# A helical minibinder against a Pseudomonas phage tail protein

Our target is a Pseudomonas phage tail protein, possibly one domain of it: MSNPTPKSAGTFSLAIDNNNPVAFQLVVAFEEPNHIRITGEREEWGEQVKRMEFHLAKTITGGRYYLNSPEVKLVKAVSDWVNTKYQVKTLTLDINADHTTRHIVGQFQFTADEIDSQGSGIGITGKGDFNIEYS

Our starting binder has 87 residues: SAAIRARIAALNAELKSLNATVGSVQESYELAKYGDVSGLSIDERQKIREDVVEDALKDPFYRKQAARQKEVHRAIKDSQRELAALQ

Here is the predicted structure of the unmutated complex.
């Protein structure tokens, strides 16, 4: 007897440094004990940003949020590139949330620097959106 | 400014090729150790990804390609700054 395949939570896309937007093929969104986790991941290897993840307060309401907002508990961009770890430095996140229907729509823009880049000035700007139903 | 744009275009083409090469090496390590992962959860895939990257770093070819990838990315950023300065 086969198990049901998990349904995609919705859509999640990201554009880096004014490149064309790409969609994450794996989109999950879960209500967890201390936050709502929204994750997008590329199936391909070798991606500059393989995975993008947000942890949002369970009670987040519609509005504009920033990196230091208490409702934004984590924002993370993960690379497949060797020795490449990004630290998000700025974020603008516009949210529409309906917790009755468990639906969150977000538009975001961030900057991130490479950790331990030896002052090279290597960083990225990202912008994108998600439209998900969390479970 | 035409010369700088041509350089950026060449660097972007090289980066695309490097990304595919690096990804192919990572995929081969994944396949060899874990096989088909298409049915696994995103959390399980994340753990596998971390392990695969660690194993790939033992490969001198992978390290050389990954180092060039970072060099090309930096060169693109430097060239874009140079172009912007010519406004």
């Amino acid at each position: 007897m086969s198990n049901p395949t998990p349904k995609s939570a919705g859509t999640f896309s990201l554009a880096i440094d004014n490149n064309n937007p790409v969609a994450f093929q794996l989109v999950v969104a879960f209500e967890e004990p201390n936050h709502i986790r929204i994750t997008g991941e590329r199936e391909e290897w070798g991606e500059q940003v393989k995975r993008m993840e947000f942890h949002l307060a369970k009670t987040i309401t519609g509005g504009r949020y920033y990196l230091n907002s208490p409702e934004v508990k984590l924002v993370k961009a993960v690379s497949d590139w060797v020795n490449t770890k990004y630290q998000v430095k700025t974020l603008t996140l516009d949210i529409n949330a309906d917790h009755t229907t468990r639906h969150i729509v977000g538009q975001f823009q961030f900057t991130a620097d490479e950790i331990d880049s030896q002052g090279s000035g290597i960083g990225i700007t990202g912008k994108g959106d998600f439209n998900i139903e969390y479970s | 400014s035409a010369a700088i744009r041509a350089r950026i275009a060449a660097l972007n083409a090289e980066l695309k090729s490097l990304n595919a090469t690096v990804g192919s090496v990572q995929e081969s390590y994944e396949l060899a150790k874990y096989g088909d992962v298409s049915g696994l959860s995103i959390d399980e895939r994340q753990k596998i990804r971390e392990d695969v990257v660690e194993d790939a770093l033992k490969d001198p070819f992978y390290r050389k390609q990954a180092a060039r990838q970072k060099e090309v990315h930096r060169a693109i950023k430097d060239s874009q700054r140079e172009l912007a300065a010519l406004q």

The site combines strands, carrying target residues R37, E41, K50 and R51, with loops carrying W45, D80, W81 and I122. The binder meets it with three helices. Every structure and every effect on binding here comes from computation, not experiment.

We take the mutants in turn, building each on the best design so far and comparing it with that design.

## Around the target's W45 and W81

We begin with Q to E at position 26 and V to A at position 52. The binder's Q26, in helix 1, rests on target W45 and hydrogen bonds to the backbone of G46 and D80. Its V52, in helix 2, also lies against W45. This mutant ranks lower, and we keep the starting design. The model cannot place it reliably, so we have no new contacts to interpret and cannot blame either mutation alone.

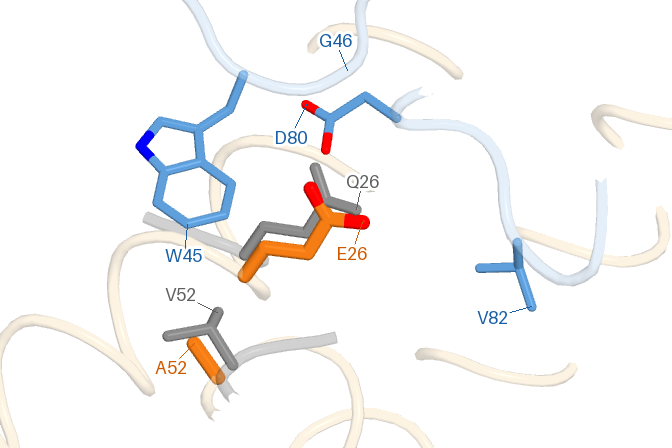
Q to E at position 26 and V to A at position 52 near target W45, G46, D80 and V82, with old side chains gray, new ones orange and target residues blue. Dashes in these pictures mark polar contacts in a single prediction; the description keeps to bonds found in a majority of the models.

Next is H to W at position 73, in helix 3, where the histidine hydrogen bonds to target Q48 and leans on W81. The modelled interface improves, and we carry W73 forward. The tryptophan gives up the hydrogen bond but packs against target Q48, W81, I122 and I124, while binder R49 gains a salt bridge to E41. The larger ring probably fills a mostly nonpolar pocket that histidine only partly covers.

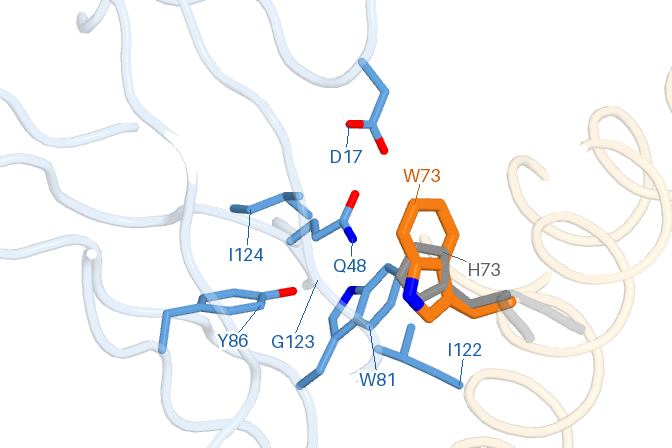
H to W at position 73, with target Q48, W81, I122 and I124.

Now take S to R at position 38, a binder loop residue with no lasting target contact. The ranking is essentially unchanged, so serine stays. The arginine only grazes target P6 and E43, presumably too lightly to matter.

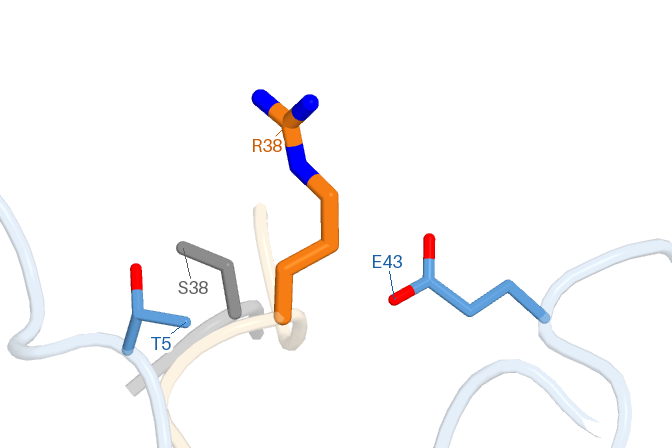
S to R at position 38, with target T5 and E43.

Back in helix 1, we have N to Y at position 19. The asparagine brushes target W45, G46 and W81. Computed binding goes down. Tyrosine merely skims G46, and binder L15 loses its packing on W81, so the bulky ring may disturb a neighbor without finding a seat of its own.

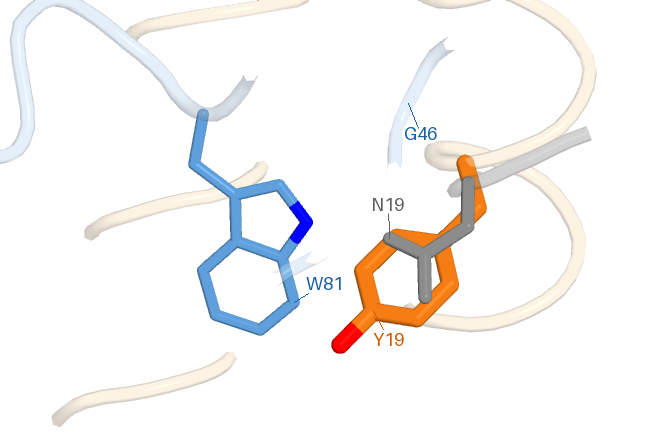
N to Y at position 19, with target G46 and W81.

Consider E to P at position 30, where the helix 1 glutamate both packs against target W45 and hydrogen bonds to it. The mutation is computed to be unfavorable. Proline keeps the packing but cannot make that bond, and it may also strain the helix. A new bond from binder K70 to the backbone of target N83 evidently does not compensate.

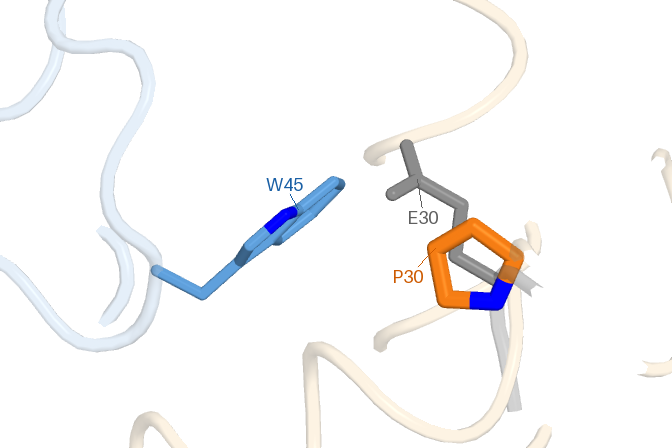
E to P at position 30, with target W45.

One turn away comes E to D at position 27, another glutamate lying against target W45. This mutant underperforms in silico. Aspartate still touches W45, but binder I42 loses target L26, and binder K77 loses its bond to the G123 backbone. Perhaps the shorter side chain shifts how the whole binder sits.

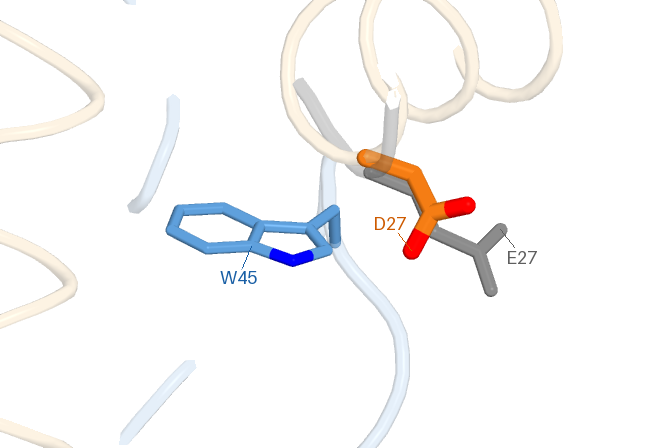
E to D at position 27, with target W45.

## The target's I122 and the strand face

In helix 3 we try R to M at position 74, where the arginine lies against target I122. Computed binding holds steady, and we keep arginine. Methionine makes the same contact, suggesting that the nonpolar stretch of the side chain matters more here than its charge.

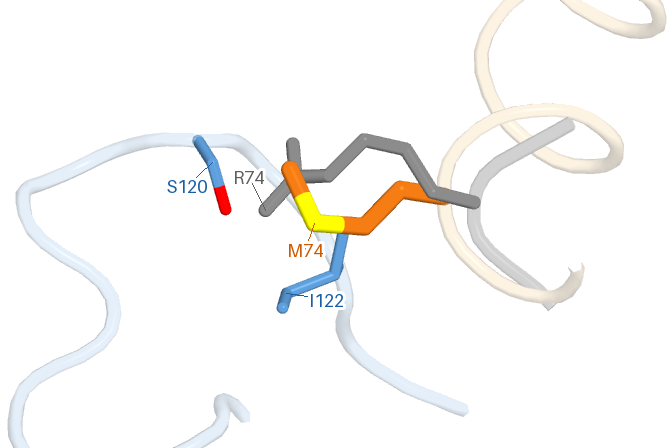
R to M at position 74, with target S120 and I122.

The next mutant pairs S to R at position 38 with R to M at position 49. The loop serine has no steady partner. Binder R49, in helix 2, forms salt bridges with target E41 and D80, bonds to the E43 backbone, and packs on W45 and K50, whose positive charge sits close to its own. The design ranks far higher, and both mutations go forward.

M49 nestles against target W45, K50 and V78, while R38 only brushes N3, P4 and P6. Binder I42 gains a backbone hydrogen bond to target R51, and binder V53 now packs on D80. Since R38 alone made no difference, M49 is the likely source of the gain. Notice that we have given up salt bridges: removing the repulsion with K50 and burying a neutral side chain seems to be worth more.

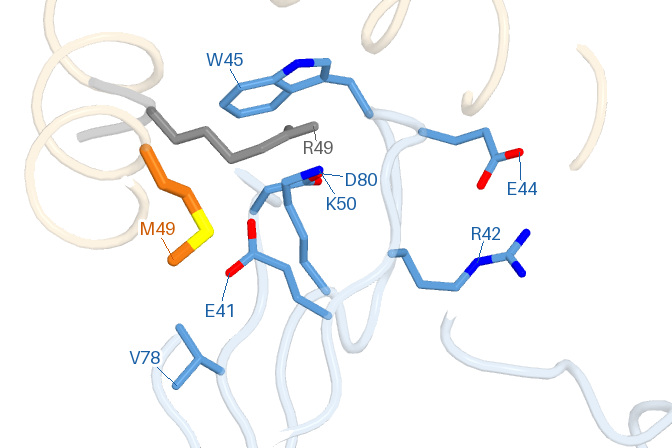
R to M at position 49, with target E41, W45, K50, V78 and D80.

## Where the helices meet the W45 and W81 loops

We return to helix 1 for L to F at position 15 and E to Q at position 27. The leucine rests on target W81, the glutamate on W45. The modelled interface deteriorates sharply. Both replacements keep those partners, and binder R45 adds packing on target E41. The contacts do not explain the drop, and we cannot separate the two mutations.

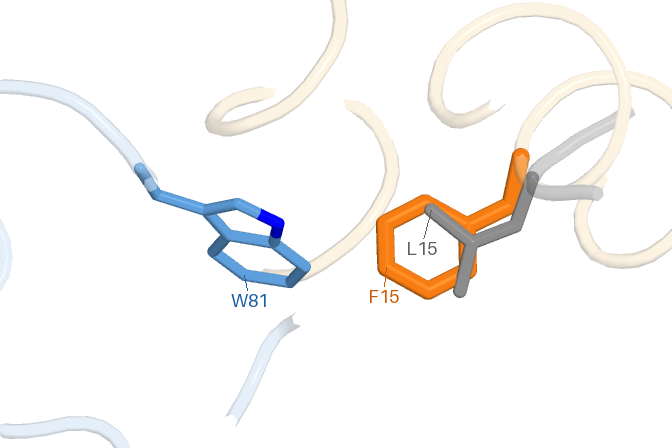
L to F at position 15, with target W81.

Helix 2 now takes Q to N at position 46 and V to Y at position 53. The glutamine packs on target R51 and hydrogen bonds to it, and the valine sits against D80. Computed binding goes down steeply. N46 keeps only the hydrogen bond, while Y53 stays on D80 and bonds to the S79 backbone. Elsewhere the binder loses its bonds from Q26 to G46 and from I42 to R51, along with M49's packing on V78. Binder R45 also ends up near the like charge of target K50. The helix may be displaced, though either mutation could be responsible.

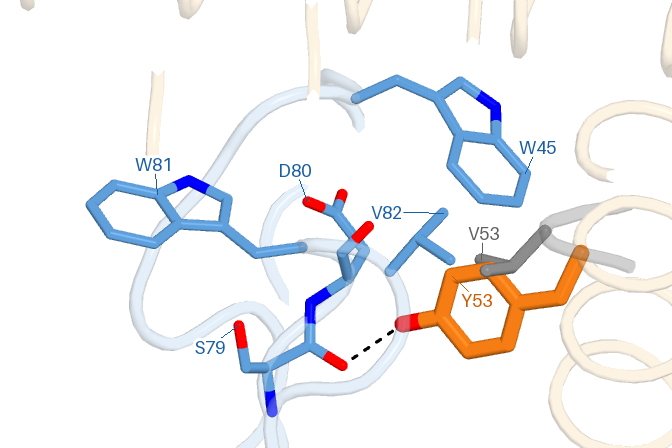
V to Y at position 53, with target S79, D80, W81 and V82.

What about Q to V at position 26? Recall that this glutamine packs on target W45 and bonds to the backbone of G46 and D80. The mutant ranks lower. Valine keeps the packing but has no polar tip for those bonds, and binder M49, V52 and V53 lose their contacts with V78, W45 and D80, respectively. The glutamine probably anchors this region, helping helix 2 settle too.

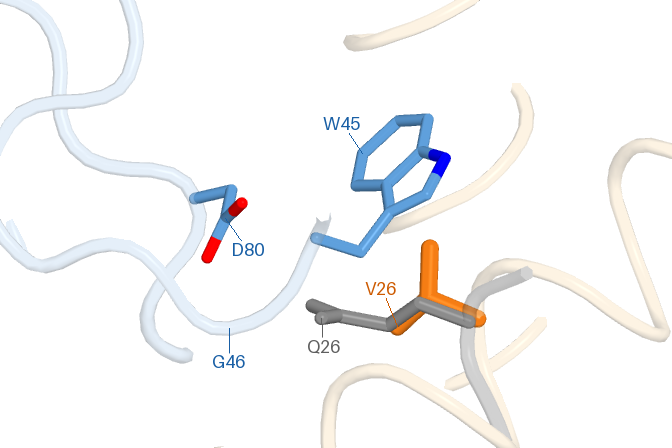
Q to V at position 26, with target W45, G46 and D80.

Then comes Q to P at position 46, replacing the glutamine that packs on and bonds to target R51. The two designs rank about level, so glutamine stays. Proline still packs on R51, although binder R45 trades its salt bridge with E41 for packing and V53 leaves D80. The hydrogen bond at position 46 therefore looks dispensable.

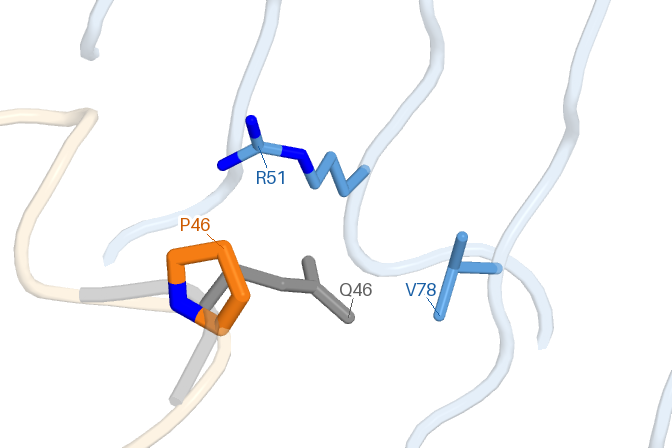
Q to P at position 46, with target R51 and V78.

Over in helix 3 is Q to I at position 69, where glutamine lies against target W81. This is computed to be strongly unfavorable. Isoleucine still packs on W81, and binder N19 gains contacts with it, but neighboring K70 loses its hydrogen bond to target T84. A branched, nonpolar side chain may nudge the helix out of place, though the contacts explain so large a loss only in part.

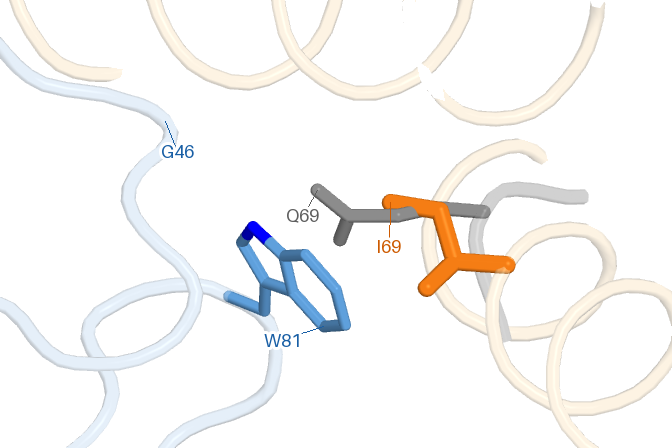
Q to I at position 69, with target G46 and W81.

Now we combine Q to L at position 26 with Q to L at position 69. The first glutamine touches target W45 and bonds to the G46 and D80 backbone, and the second rests on W81. The mutant underperforms badly in silico. L26 packs on W45 and D80 without the hydrogen bonds, L69 stays on W81, and binder K70 again loses T84. We cannot divide the blame, but the result agrees with the single mutations: a nearby tryptophan does not guarantee that a nonpolar residue will help.

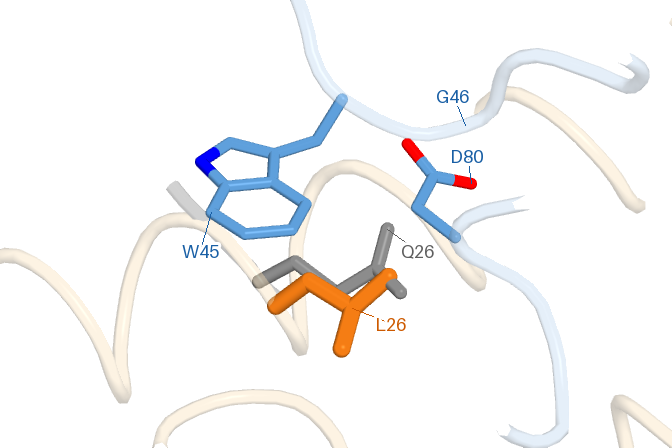
Q to L at position 26, with target W45, G46 and D80.

## Beside W45 and along the rim

Here we have E to Q at position 30 and R to H at position 38. The glutamate packs on and bonds to target W45, and the arginine skims N3, P4 and P6. Computed binding hardly moves, and neither mutation is kept. Q30 preserves both interactions with W45, while H38 just grazes target N3, P4 and E43. Set beside the proline mutant, this suggests that position 30 needs a hydrogen-bonding, helix-friendly residue more than a charge.

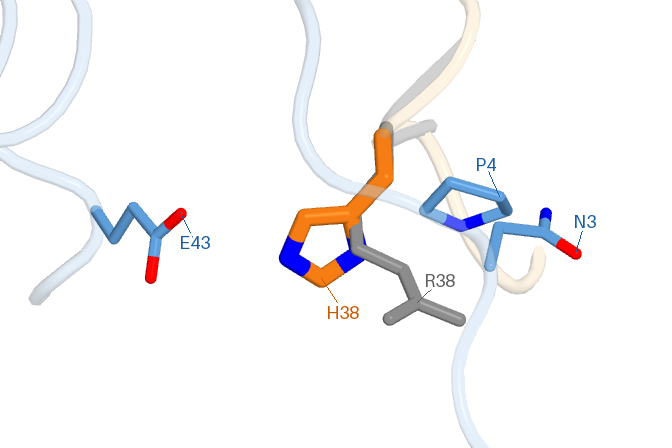
R to H at position 38, with target N3, P4 and E43.

Next, G to A at position 23, a helix 1 glycine in faint contact with target W45 and G46. The mutant ranks much lower. Alanine packs on W45, but binder M49 loses V78 and V53 loses D80. Alanine usually suits a helix better than glycine, yet here even a methyl group may hold the binder away from the target loop.

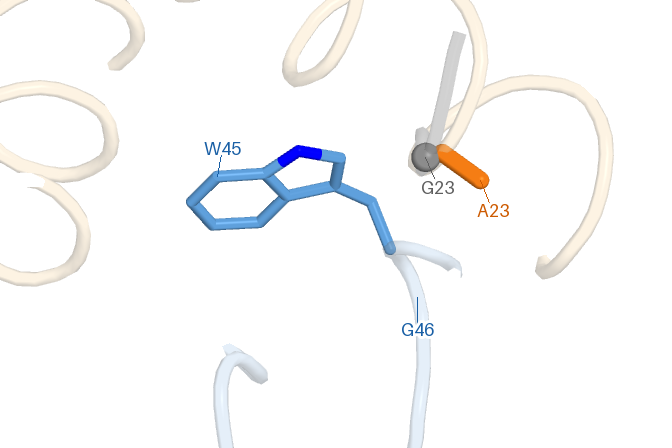
G to A at position 23, with target W45 and G46.

At the far end of helix 3 we try K to H at position 77. The lysine forms a salt bridge with target D17 and bonds to the G123 backbone. The modelled interface is neither better nor worse to speak of, so lysine remains. Histidine loses both interactions and packs on target I122 instead, while binder M49 slips off V78. The new packing may offset polar contacts that are worth little at the rim.

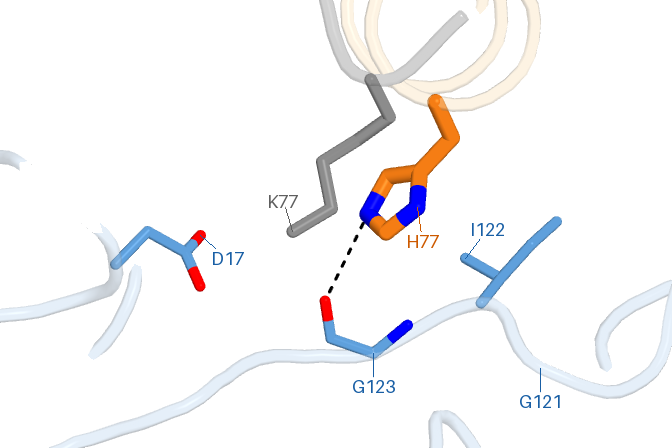
K to H at position 77, with target D17, I122 and G123.

Take Q to H at position 26 together with V to E at position 53. The glutamine lies on target W45 and bonds to the G46 and D80 backbone, and the valine packs on D80. Computed binding goes down markedly. H26 keeps only the W45 packing, E53 barely reaches target V82 and N83, and binder M49 and V52 lose V78 and W45. The missing bonds, or an acid placed near D80, could each contribute.

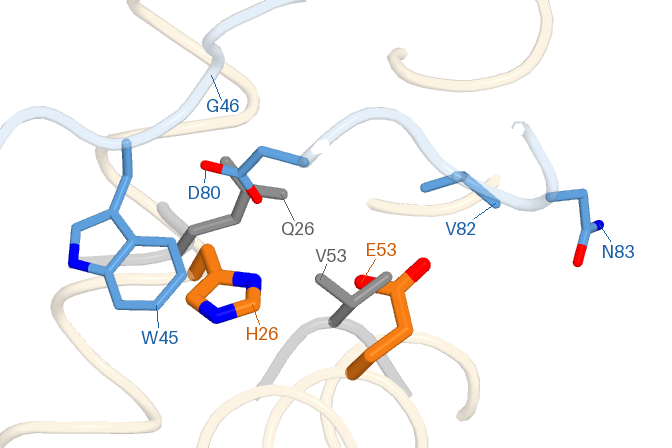
Q to H at position 26 and V to E at position 53, with target W45, G46, D80, V82 and N83.

## The whole interface

The best design overall carries S to R at position 38, R to M at position 49 and H to W at position 73. It ranks far higher than the start, and its interface is predicted with confidence.

Its sequence is: SAAIRARIAALNAELKSLNATVGSVQESYELAKYGDVRGLSIDERQKIMEDVVEDALKDPFYRKQAARQKEVWRAIKDSQRELAALQ

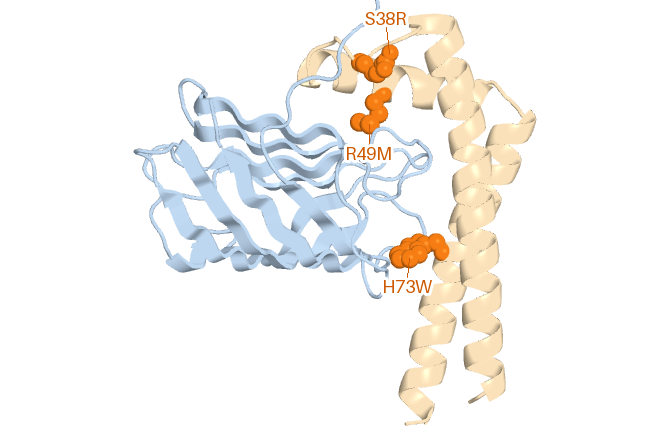
The final complex, with the target pale blue, the binder pale orange and the side chains that differ from the start as orange spheres.

So what does this target want? The predictions favor a large aromatic residue at binder position 73, among target W81, I122 and I124, and a flexible, neutral, nonpolar one at 49, against W45, K50 and V78. Around target W45 they favor glutamine at binder position 26 for its backbone hydrogen bonds, glycine at 23, glutamate at 27, and glutamate or glutamine at 30. Beside target W81 they favor glutamine at 69. Binder L15, V52 and V53 are sensible to keep, though each was changed only alongside another mutation. Positions 38, 46, 74 and 77 look more tolerant.

The predictions argue against a positive charge beside target K50, extra bulk at binder positions 19 and 23, proline at 30, and branched nonpolar residues at 26 and 69.